Mutating a nanobody against a Nocardia DUF6968 protein

The target was a DUF6968 domain-containing protein from Nocardia, possibly a single domain of it.

Target sequence: MTSIDLNDYGEFGDPIATRELISGETGGPVVVDIGAPRPHPAGWVCPYRITGIGSEPITRGVPGVDSMQALQDAVLIVGDVLASTGHPVTFHGGEPGLRRLSDR

Starting nanobody, numbered sequentially along the chain: QVQLVESGGGLVQAGGSLRLSCAASGRILSIYRMGWFRQAPGKEREFVAVVRWSGGSTDYAHSVKGRFTISRDNAKNTVYLQMNSLKPEDTAVYYCAVLILDEDFRFHLYWGQGTQVTVSS

The two are predicted to dock like this:
């Protein structure tokens, strides 16, 4: 049995998608960035980054069999990660608008 | 730490059936996907089948649709691959692949050691 380090995707690069949320605790920004999917020993990896919760960004890679699957799962998994932190966030005064893998 | 236990491979005549199993255990906060890949001698590893843990949606390689069925047992963190109407071209080492989220919110992709499936004519 072996494991693959999904965080060895190199540089995050310029995000291909971004959503800026507002923290209900601090009133400051909580930024969700999706990086470009890229080839990886796991097939493809799509990185995401969440900044503004805690002192350090949350940055992880999400694998897929192709770039589309990696991207789709990265967007859904960010929703699950945000929900699991328990940190309240809003988007333009309303719901954050991020679906979760658990909603499917 | 996560452990994968694969079983169910072997030698079978064309037209026969086998059922592969893969059980995951250890430090697991959530399982997101479990699936199977295979690698024949001299070929690259190829996707076979996957099941998402939430919602249970499945996907298959074209070459196995209608013959192979992936299923899961959520209580046992186990995925199965039922392989029917086996053909000699299905001969390969079959690898379980498991995507998990750990308690530090890190994703890990684990591969099994593989199980040999040999289909004779």
């Amino acid at each position: 049995m072996t494991s693959i380090d999904l965080n060895d995707y190199g540089e995050f690069g310029d995000p291909i998608a971004t959503r800026e949320l507002i923290s209900g605790e601090t009133g400051g920004p909580v930024v969700v960035d999706i990086g470009a999917p890229r080839p990886h020993p796991a097939g493809w990896v799509c990185p995401y980054r969440i900044t503004g919760i805690g002192s350090e960004p949350i940055t992880r890679g999400v694998p897929g069999v192709d770039s589309m699957q990696a991207l789709q799962d990265a967007v859904l998994i960010v929703g699950d990660v945000l929900a699991s932190t328990g940190h309240p966030v809003t988007f333009h005064g309303g719901e954050p608008g991020l679906r979760r893998l658990s909603d499917r | 730490q996560v452990q994968l236990v694969e079983s169910g491979g072997g030698l079978v005549q064309a037209g026969g059936s086998l059922r592969l199993s893969c059980a995951a255990s250890g430090r697991i906060l959530s399982i997101y996907r479990m699936g199977w890949f295979r690698q024949a001698p001299g070929k690259e590893r190829e996707f076979v089948a996957v099941v998402r843990w939430s919602g249970g949606s499945t996907d298959y390689a074209h070459s196995v649709k209608g013959r192979f069925t992936i299923s899961r047992d959520n209580a046992k963190n186990t995925v199965y691959l039922q392989m029917n109407s086996l053909k000699p071209e299905d001969t390969a080492v079959y690898y379980c692949a498991v995507l998990i989220l750990d308690e530090d919110f890190r994703f890990h992709l684990y591969w099994g050691q593989g199980t040999q499936v040999t289909v004779s004519s």

All structures and effects on binding were computed rather than measured.

1. The first mutant combined G55L and H108T, with the starting nanobody as the reference. Gly55 in CDR2 grazed target Arg104, and His108 in CDR3 had no steady contact. Predicted binding rose sharply, and this mutant became the reference, from which mutants were made until one improved on it. Leu55 still only brushed target Arg104, and Thr108 brushed target Leu6. Binder Arg33 gained packing against target Gln69, and binder Phe105 against target Leu101, but the mutated residues' own faint contacts did not explain the gain.

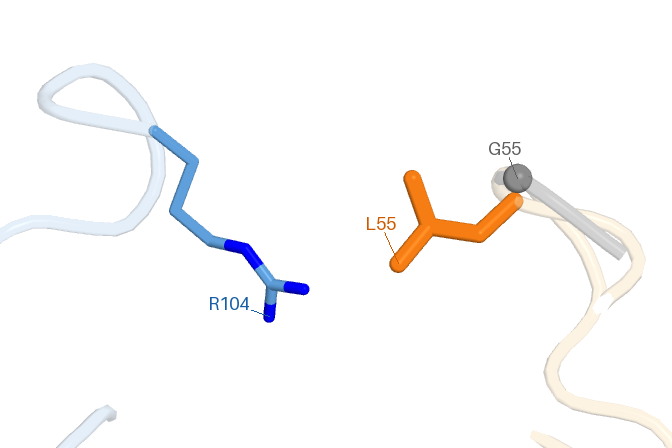
G55L near target Arg104, with the old binder laid onto the new pose, the old side chain gray, the new one orange and target residues blue. Only one of the repeated predictions is pictured each time, with dashes for its possible hydrogen bonds; the text counts only contacts that most of the models share.

2. Y32K came with L109A. Tyr32 in CDR1 lay against target Asp73 and hydrogen-bonded to it, while Leu109 in CDR3 paired its backbone with target Ile4 and packed on target Ala42. Modelled binding was far worse than that of the reference. No reliable pose emerged. Lysine could in principle pair with aspartate, but losing the ring, the leucine's bulk or both probably mattered more.

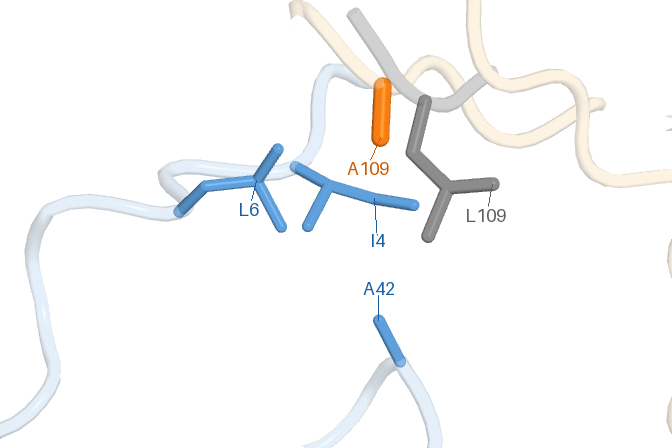
L109A with target Ile4, Leu6 and Ala42.

3. F105L and L109I both fell in CDR3. Phe105 covered a helical patch of the target formed by Ile77, Asp80, Val81, Ser84 and Leu101, and Leu109 lay along target Ile4 and Ala42. The pair appeared to compromise predicted binding severely. The complex could not be placed with confidence. Both mutations preserved hydrophobicity, so shape was the likelier problem: leucine lacks a ring's broad face, and isoleucine branches next to the backbone.

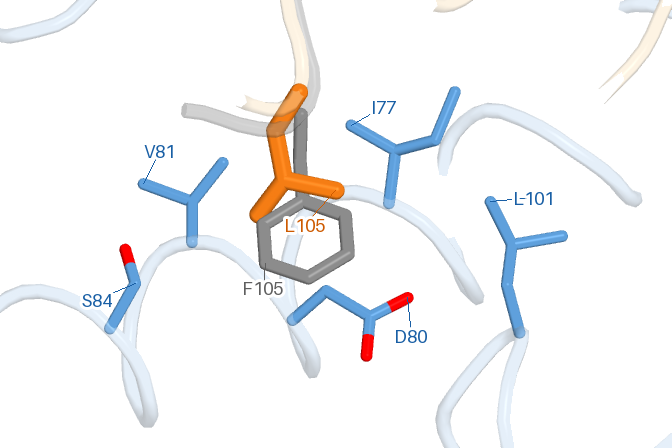
F105L with target Ile77, Asp80, Val81, Ser84 and Leu101.

4. Next came F107L and L109V. Phe107 in CDR3 packed on target Val62, Pro63 and Ile77, between a strand and a helix, while Leu109 met target Ile4 and Ala42. Computed binding fell far below the reference. Again the pose was uncertain. Shrinking two nearby hydrophobic side chains may have left the interface underfilled.

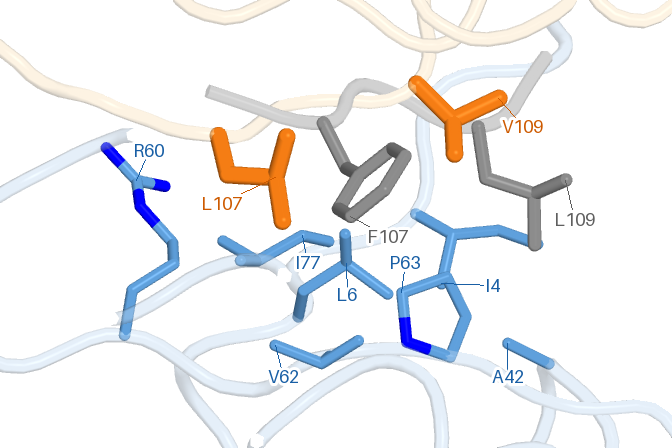
F107L and L109V with target Ile4, Leu6, Ala42, Val62, Pro63 and Ile77.

5. This mutant carried L29S, I100L and F105Y. Leu29 in CDR1 and Ile100 in CDR3 had no steady target contact, whereas Phe105 sat on the helical patch. Predicted binding was better than that of the reference, and all three mutations were carried forward. Tyr105 kept the same partners, and Ser29 and Leu100 stayed clear of the target. A hydroxyl-bearing ring plausibly suited a patch that included polar Asp80 and Ser84, but no new hydrogen bond appeared, and the credit could not be divided.

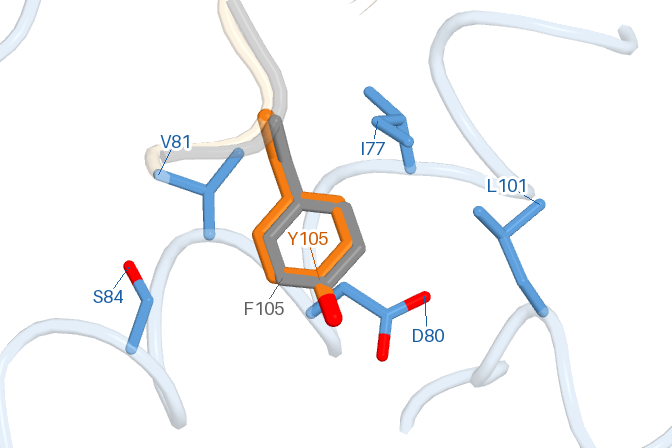
F105Y with target Ile77, Asp80, Val81, Ser84 and Leu101.

6. L99I, D104Q and F107I were combined in CDR3. Leu99 packed on target Pro63, Asp104 made a backbone hydrogen bond to target Arg60, and Phe107 lay on target Val62, Pro63 and Ile77. In the model, these mutations weakened binding greatly. There was no dependable pose to inspect. Loss of the ring at 107, shared with mutant 4, was one suspect among the three.

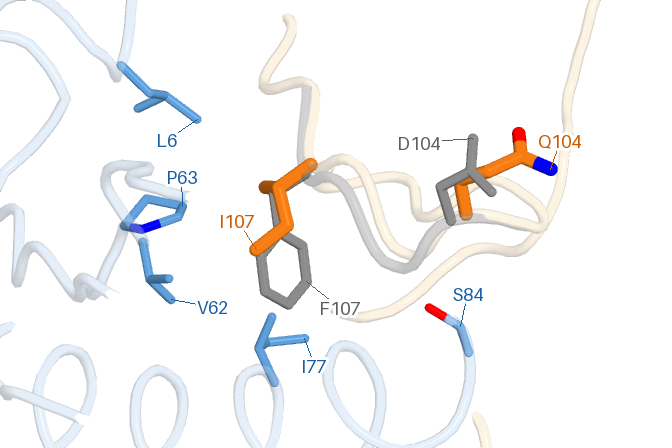
F107I and D104Q with target Leu6, Val62, Pro63, Ile77 and Ser84.

7. R33F was paired with the reversion L55G. Arg33 in CDR1 formed a salt bridge with target Asp73, hydrogen-bonded to the backbone of target Pro63, and both bonded to and packed on target Gln69. Leu55 grazed target Arg104. Expected binding dropped steeply against the reference. The binder found no convincing placement. Phenylalanine could not make arginine's polar bonds, but the mutant also undid part of the first gain, so the ring itself was not necessarily at fault.

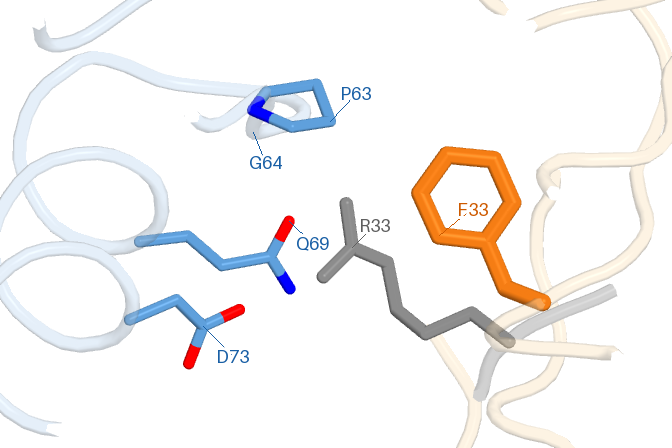
R33F with target Pro63, Gly64, Gln69 and Asp73.

8. Y32E came with F107W. Tyr32 bonded to target Asp73, and Phe107 packed on target Val62, Pro63 and Ile77. Predicted binding was much poorer than that of the reference. Glu32 had no steady contact, perhaps repelled by the aspartate. Trp107 kept target Val62 and Pro63 and reached target Leu6 and Leu101, but lost Ile77. Binder Arg33 also lost its bond to the Pro63 backbone, so the larger ring may have shifted the fit.

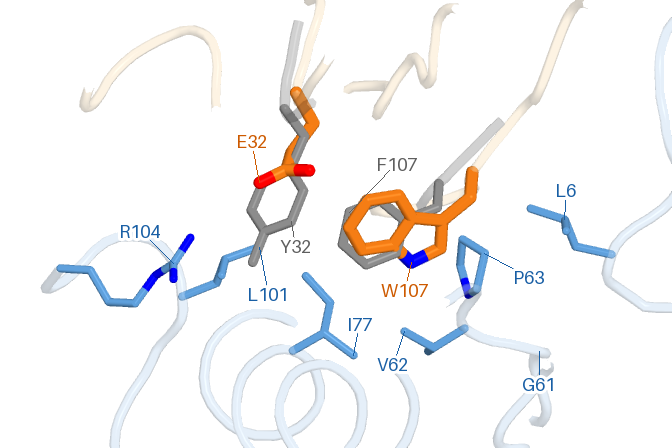
F107W and Y32E with target Leu6, Val62, Pro63, Ile77, Leu101 and Arg104.

9. L99Y and F107L changed two CDR3 residues that shared target Pro63, with Phe107 also touching target Val62 and Ile77. The mutations appeared very damaging to computed binding. Tyr99 still packed on Pro63, but Leu107 no longer reached Val62, and the binder's Leu101 and Tyr105 both lost target Ile77. A ring at 99 apparently could not stand in for one at 107.

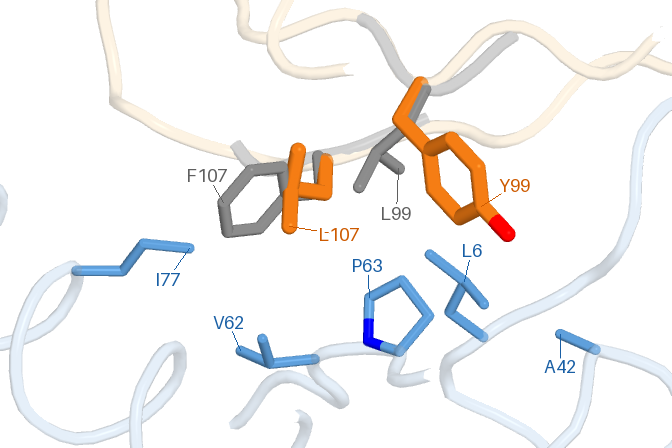
F107L and L99Y with target Leu6, Ala42, Val62, Pro63 and Ile77.

10. Y32A and R33Q altered neighbouring CDR1 residues. Both had engaged target Asp73, and Arg33 also held target Pro63 and Gln69. Predicted binding was down heavily relative to the reference. No trustworthy pose was found. The likely cost was removing both of this loop's links to Asp73 without adding any packing surface.

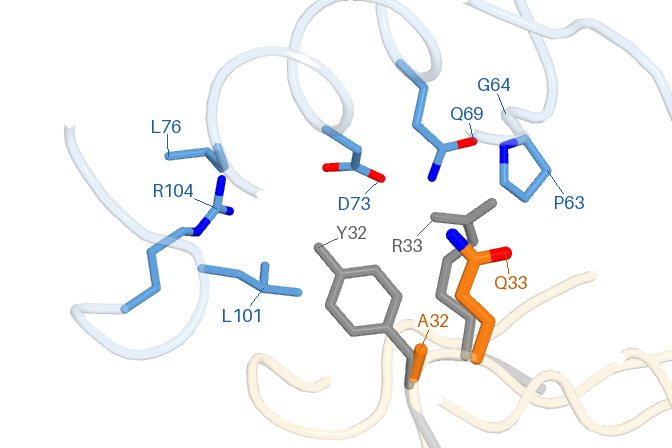
R33Q and Y32A with target Pro63, Gly64, Gln69 and Asp73.

11. D104P, Y105V and R106Y rewrote a stretch of CDR3. The Asp104 backbone bonded to target Arg60, Tyr105 covered the helical patch, and Arg106 packed on target Arg60 despite their like charges. Modelled binding was far weaker than that of the reference. The pose was unresolved. Proline may have distorted the loop, and valine was probably too small for the patch, outweighing any relief of charge repulsion.

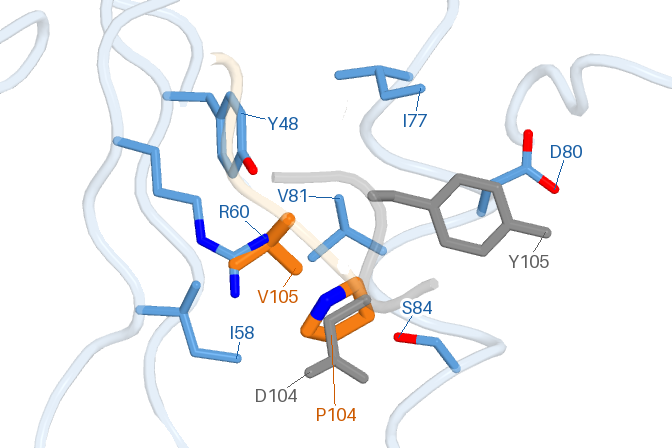
Y105V and D104P, laid onto the earlier design's pose, with target Arg60, Ile77, Asp80, Val81 and Ser84.

12. Y105R was joined by L109W. Tyr105 lay on the helical patch, and Leu109, its backbone paired with target Ile4, now packed on target Ile4, Leu6 and Ala42. The predictions pointed to a large loss of binding. No clear binding mode remained. Arginine would have put a charge on target Ile77 and Val81, even with Asp80 nearby, and tryptophan may have overfilled the leucine's site.

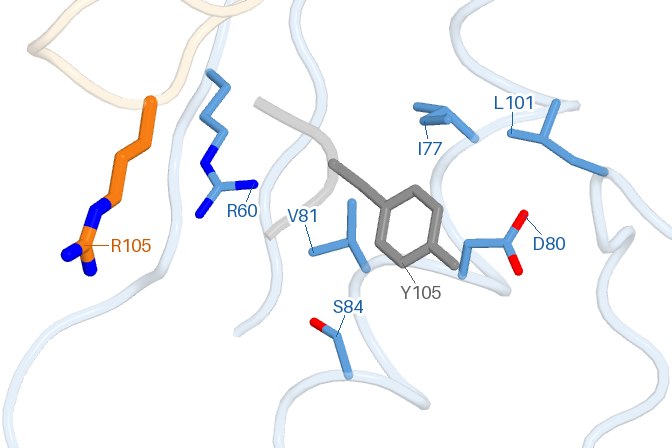
Y105R, laid onto the earlier design's pose, with target Ile77, Asp80, Val81, Ser84 and Leu101.

13. This mutant combined Y32N, R106Y and L109Q. Tyr32 bonded to target Asp73, Arg106 lay on target Arg60, and Leu109 touched target Ile4, Leu6 and Ala42. Computed binding sank well below the reference. Asn32 lost Asp73 and merely grazed target Leu101. Gln109 kept the backbone pairing but lost Ala42, and binder Tyr110 came away from target Met1. Tyr106 packed on target Arg60 and Val81, which seemingly could not offset a shorter side chain at 32 and a polar one at 109.

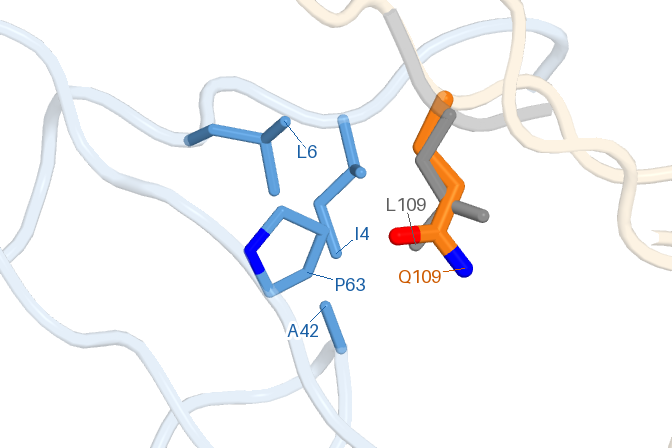
L109Q with target Ile4, Leu6, Ala42 and Pro63.

14. R33F returned, this time with L99T and with Leu55 in place. Arg33 held its polar network with target Pro63, Gln69 and Asp73, and Leu99 packed on Pro63. Predicted binding was better than that of the reference, and this mutant replaced it. Phe33 packed on target Pro63, Gly64 and Gln69, while Thr99 kept Pro63. Binder Tyr32 gained target Pro63 and Leu101, and binder Val50 gained target Val65, although some CDR3 packing on target Ile77 and Leu6 was lost. The salt bridge from position 33 was thus dispensable here. A flat ring plausibly suited the proline-glycine surface, and the contrast with mutant 7 suggested that it needed Leu55, the smaller Thr99 or both.

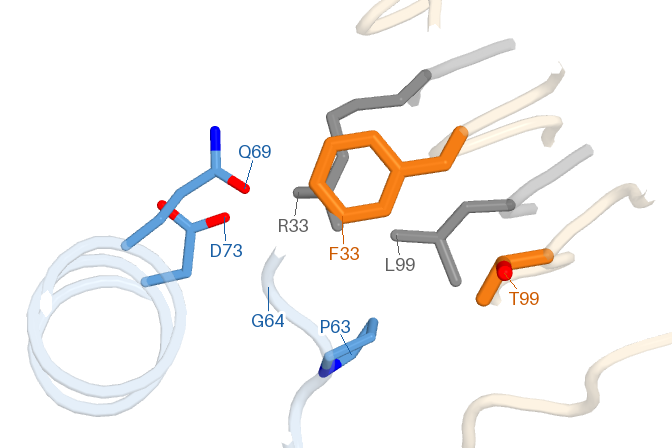
R33F and L99T with target Pro63, Gly64, Gln69 and Asp73.

15. R52L came with D104F. Arg52 in CDR2 formed a salt bridge with target Asp73 while sitting near the like-charged target Arg104, and binder Asp104 bonded through its backbone to target Arg60. The pair appeared to undercut modelled binding badly. Leu52 only skimmed target Gln69. Phe104 kept the backbone bond, but binder Phe107 lost its backbone pairing with target Leu6, and binder Tyr32 and Thr99 left target Pro63. Removing the remaining salt bridge to Asp73 was a plausible cause, though it was not tested alone.

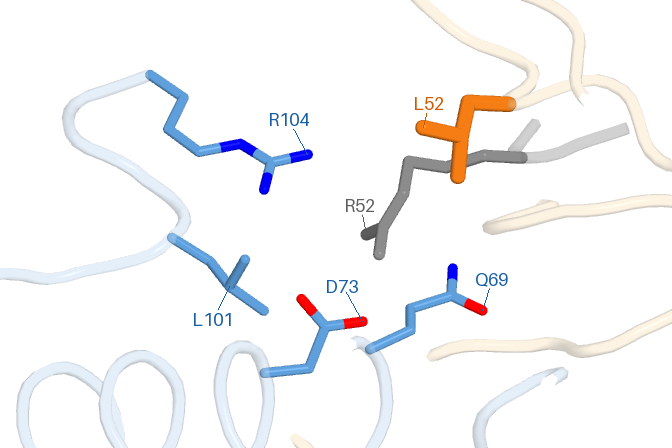
R52L with target Gln69, Asp73, Leu101 and Arg104.

16. F33S, V50I and L55W spanned CDR1 and CDR2. Phe33 lay on target Pro63, Gly64 and Gln69, Val50 on target Val65, and Leu55 just reached target Arg104. Predicted binding was down by a wide margin against the reference. Ile50 kept Val65 and Trp55 packed on Arg104, but Ser33 had no steady contact, and binder Tyr32 and Thr99 both lost Pro63. Serine was probably too small to hold that cluster together.

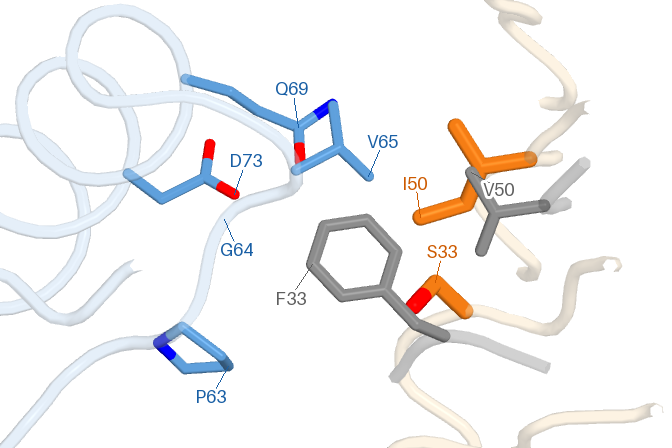
F33S and V50I with target Pro63, Gly64, Val65, Gln69 and Asp73.

Mutant 14 was the best design overall, carrying L29S, R33F, G55L, L99T, I100L, F105Y and H108T. Its predicted binding was far better than that of the starting nanobody, with moderate confidence in the modelled interface.

Final sequence: QVQLVESGGGLVQAGGSLRLSCAASGRISSIYFMGWFRQAPGKEREFVAVVRWSLGSTDYAHSVKGRFTISRDNAKNTVYLQMNSLKPEDTAVYYCAVTLLDEDYRFTLYWGQGTQVTVSS

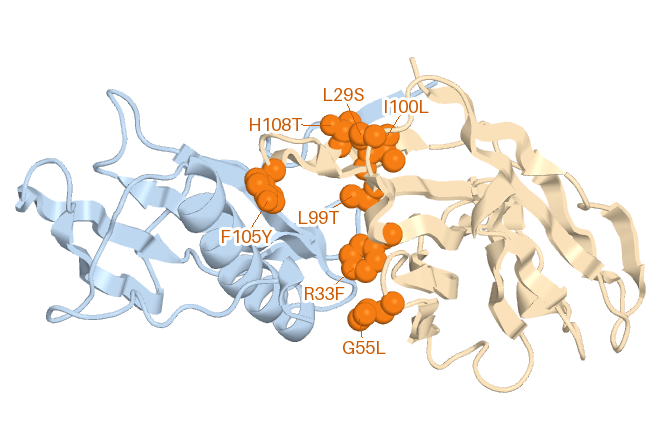
The whole final complex, with the target pale blue, the binder pale orange and side chains that differ from the start as orange spheres.

The predictions favored a CDR3 with closely fitted hydrophobic side chains: tyrosine or phenylalanine at 105 on the target's helical patch, phenylalanine at 107 against target Leu6, Val62, Pro63 and Ile77, and leucine at 109 against target Ile4 and Ala42. The backbones of binder residues 107, 109 and 111 paired with target Leu6, Ile4 and Thr2. Around target Pro63, the favored arrangement was binder Tyr32, Phe33 and Thr99, with Leu55 retained in CDR2. Target Asp73 was best served by a hydrogen bond from Tyr32 and a salt bridge from Arg52.

The predictions argued against replacing Tyr32, Phe107 or Leu109, even with similar residues, against non-aromatic residues at 105 or small polar ones at 33, and against leaving Asp73 without a positive partner. Because every mutant carried several mutations, these preferences were inferred from combinations rather than established one position at a time.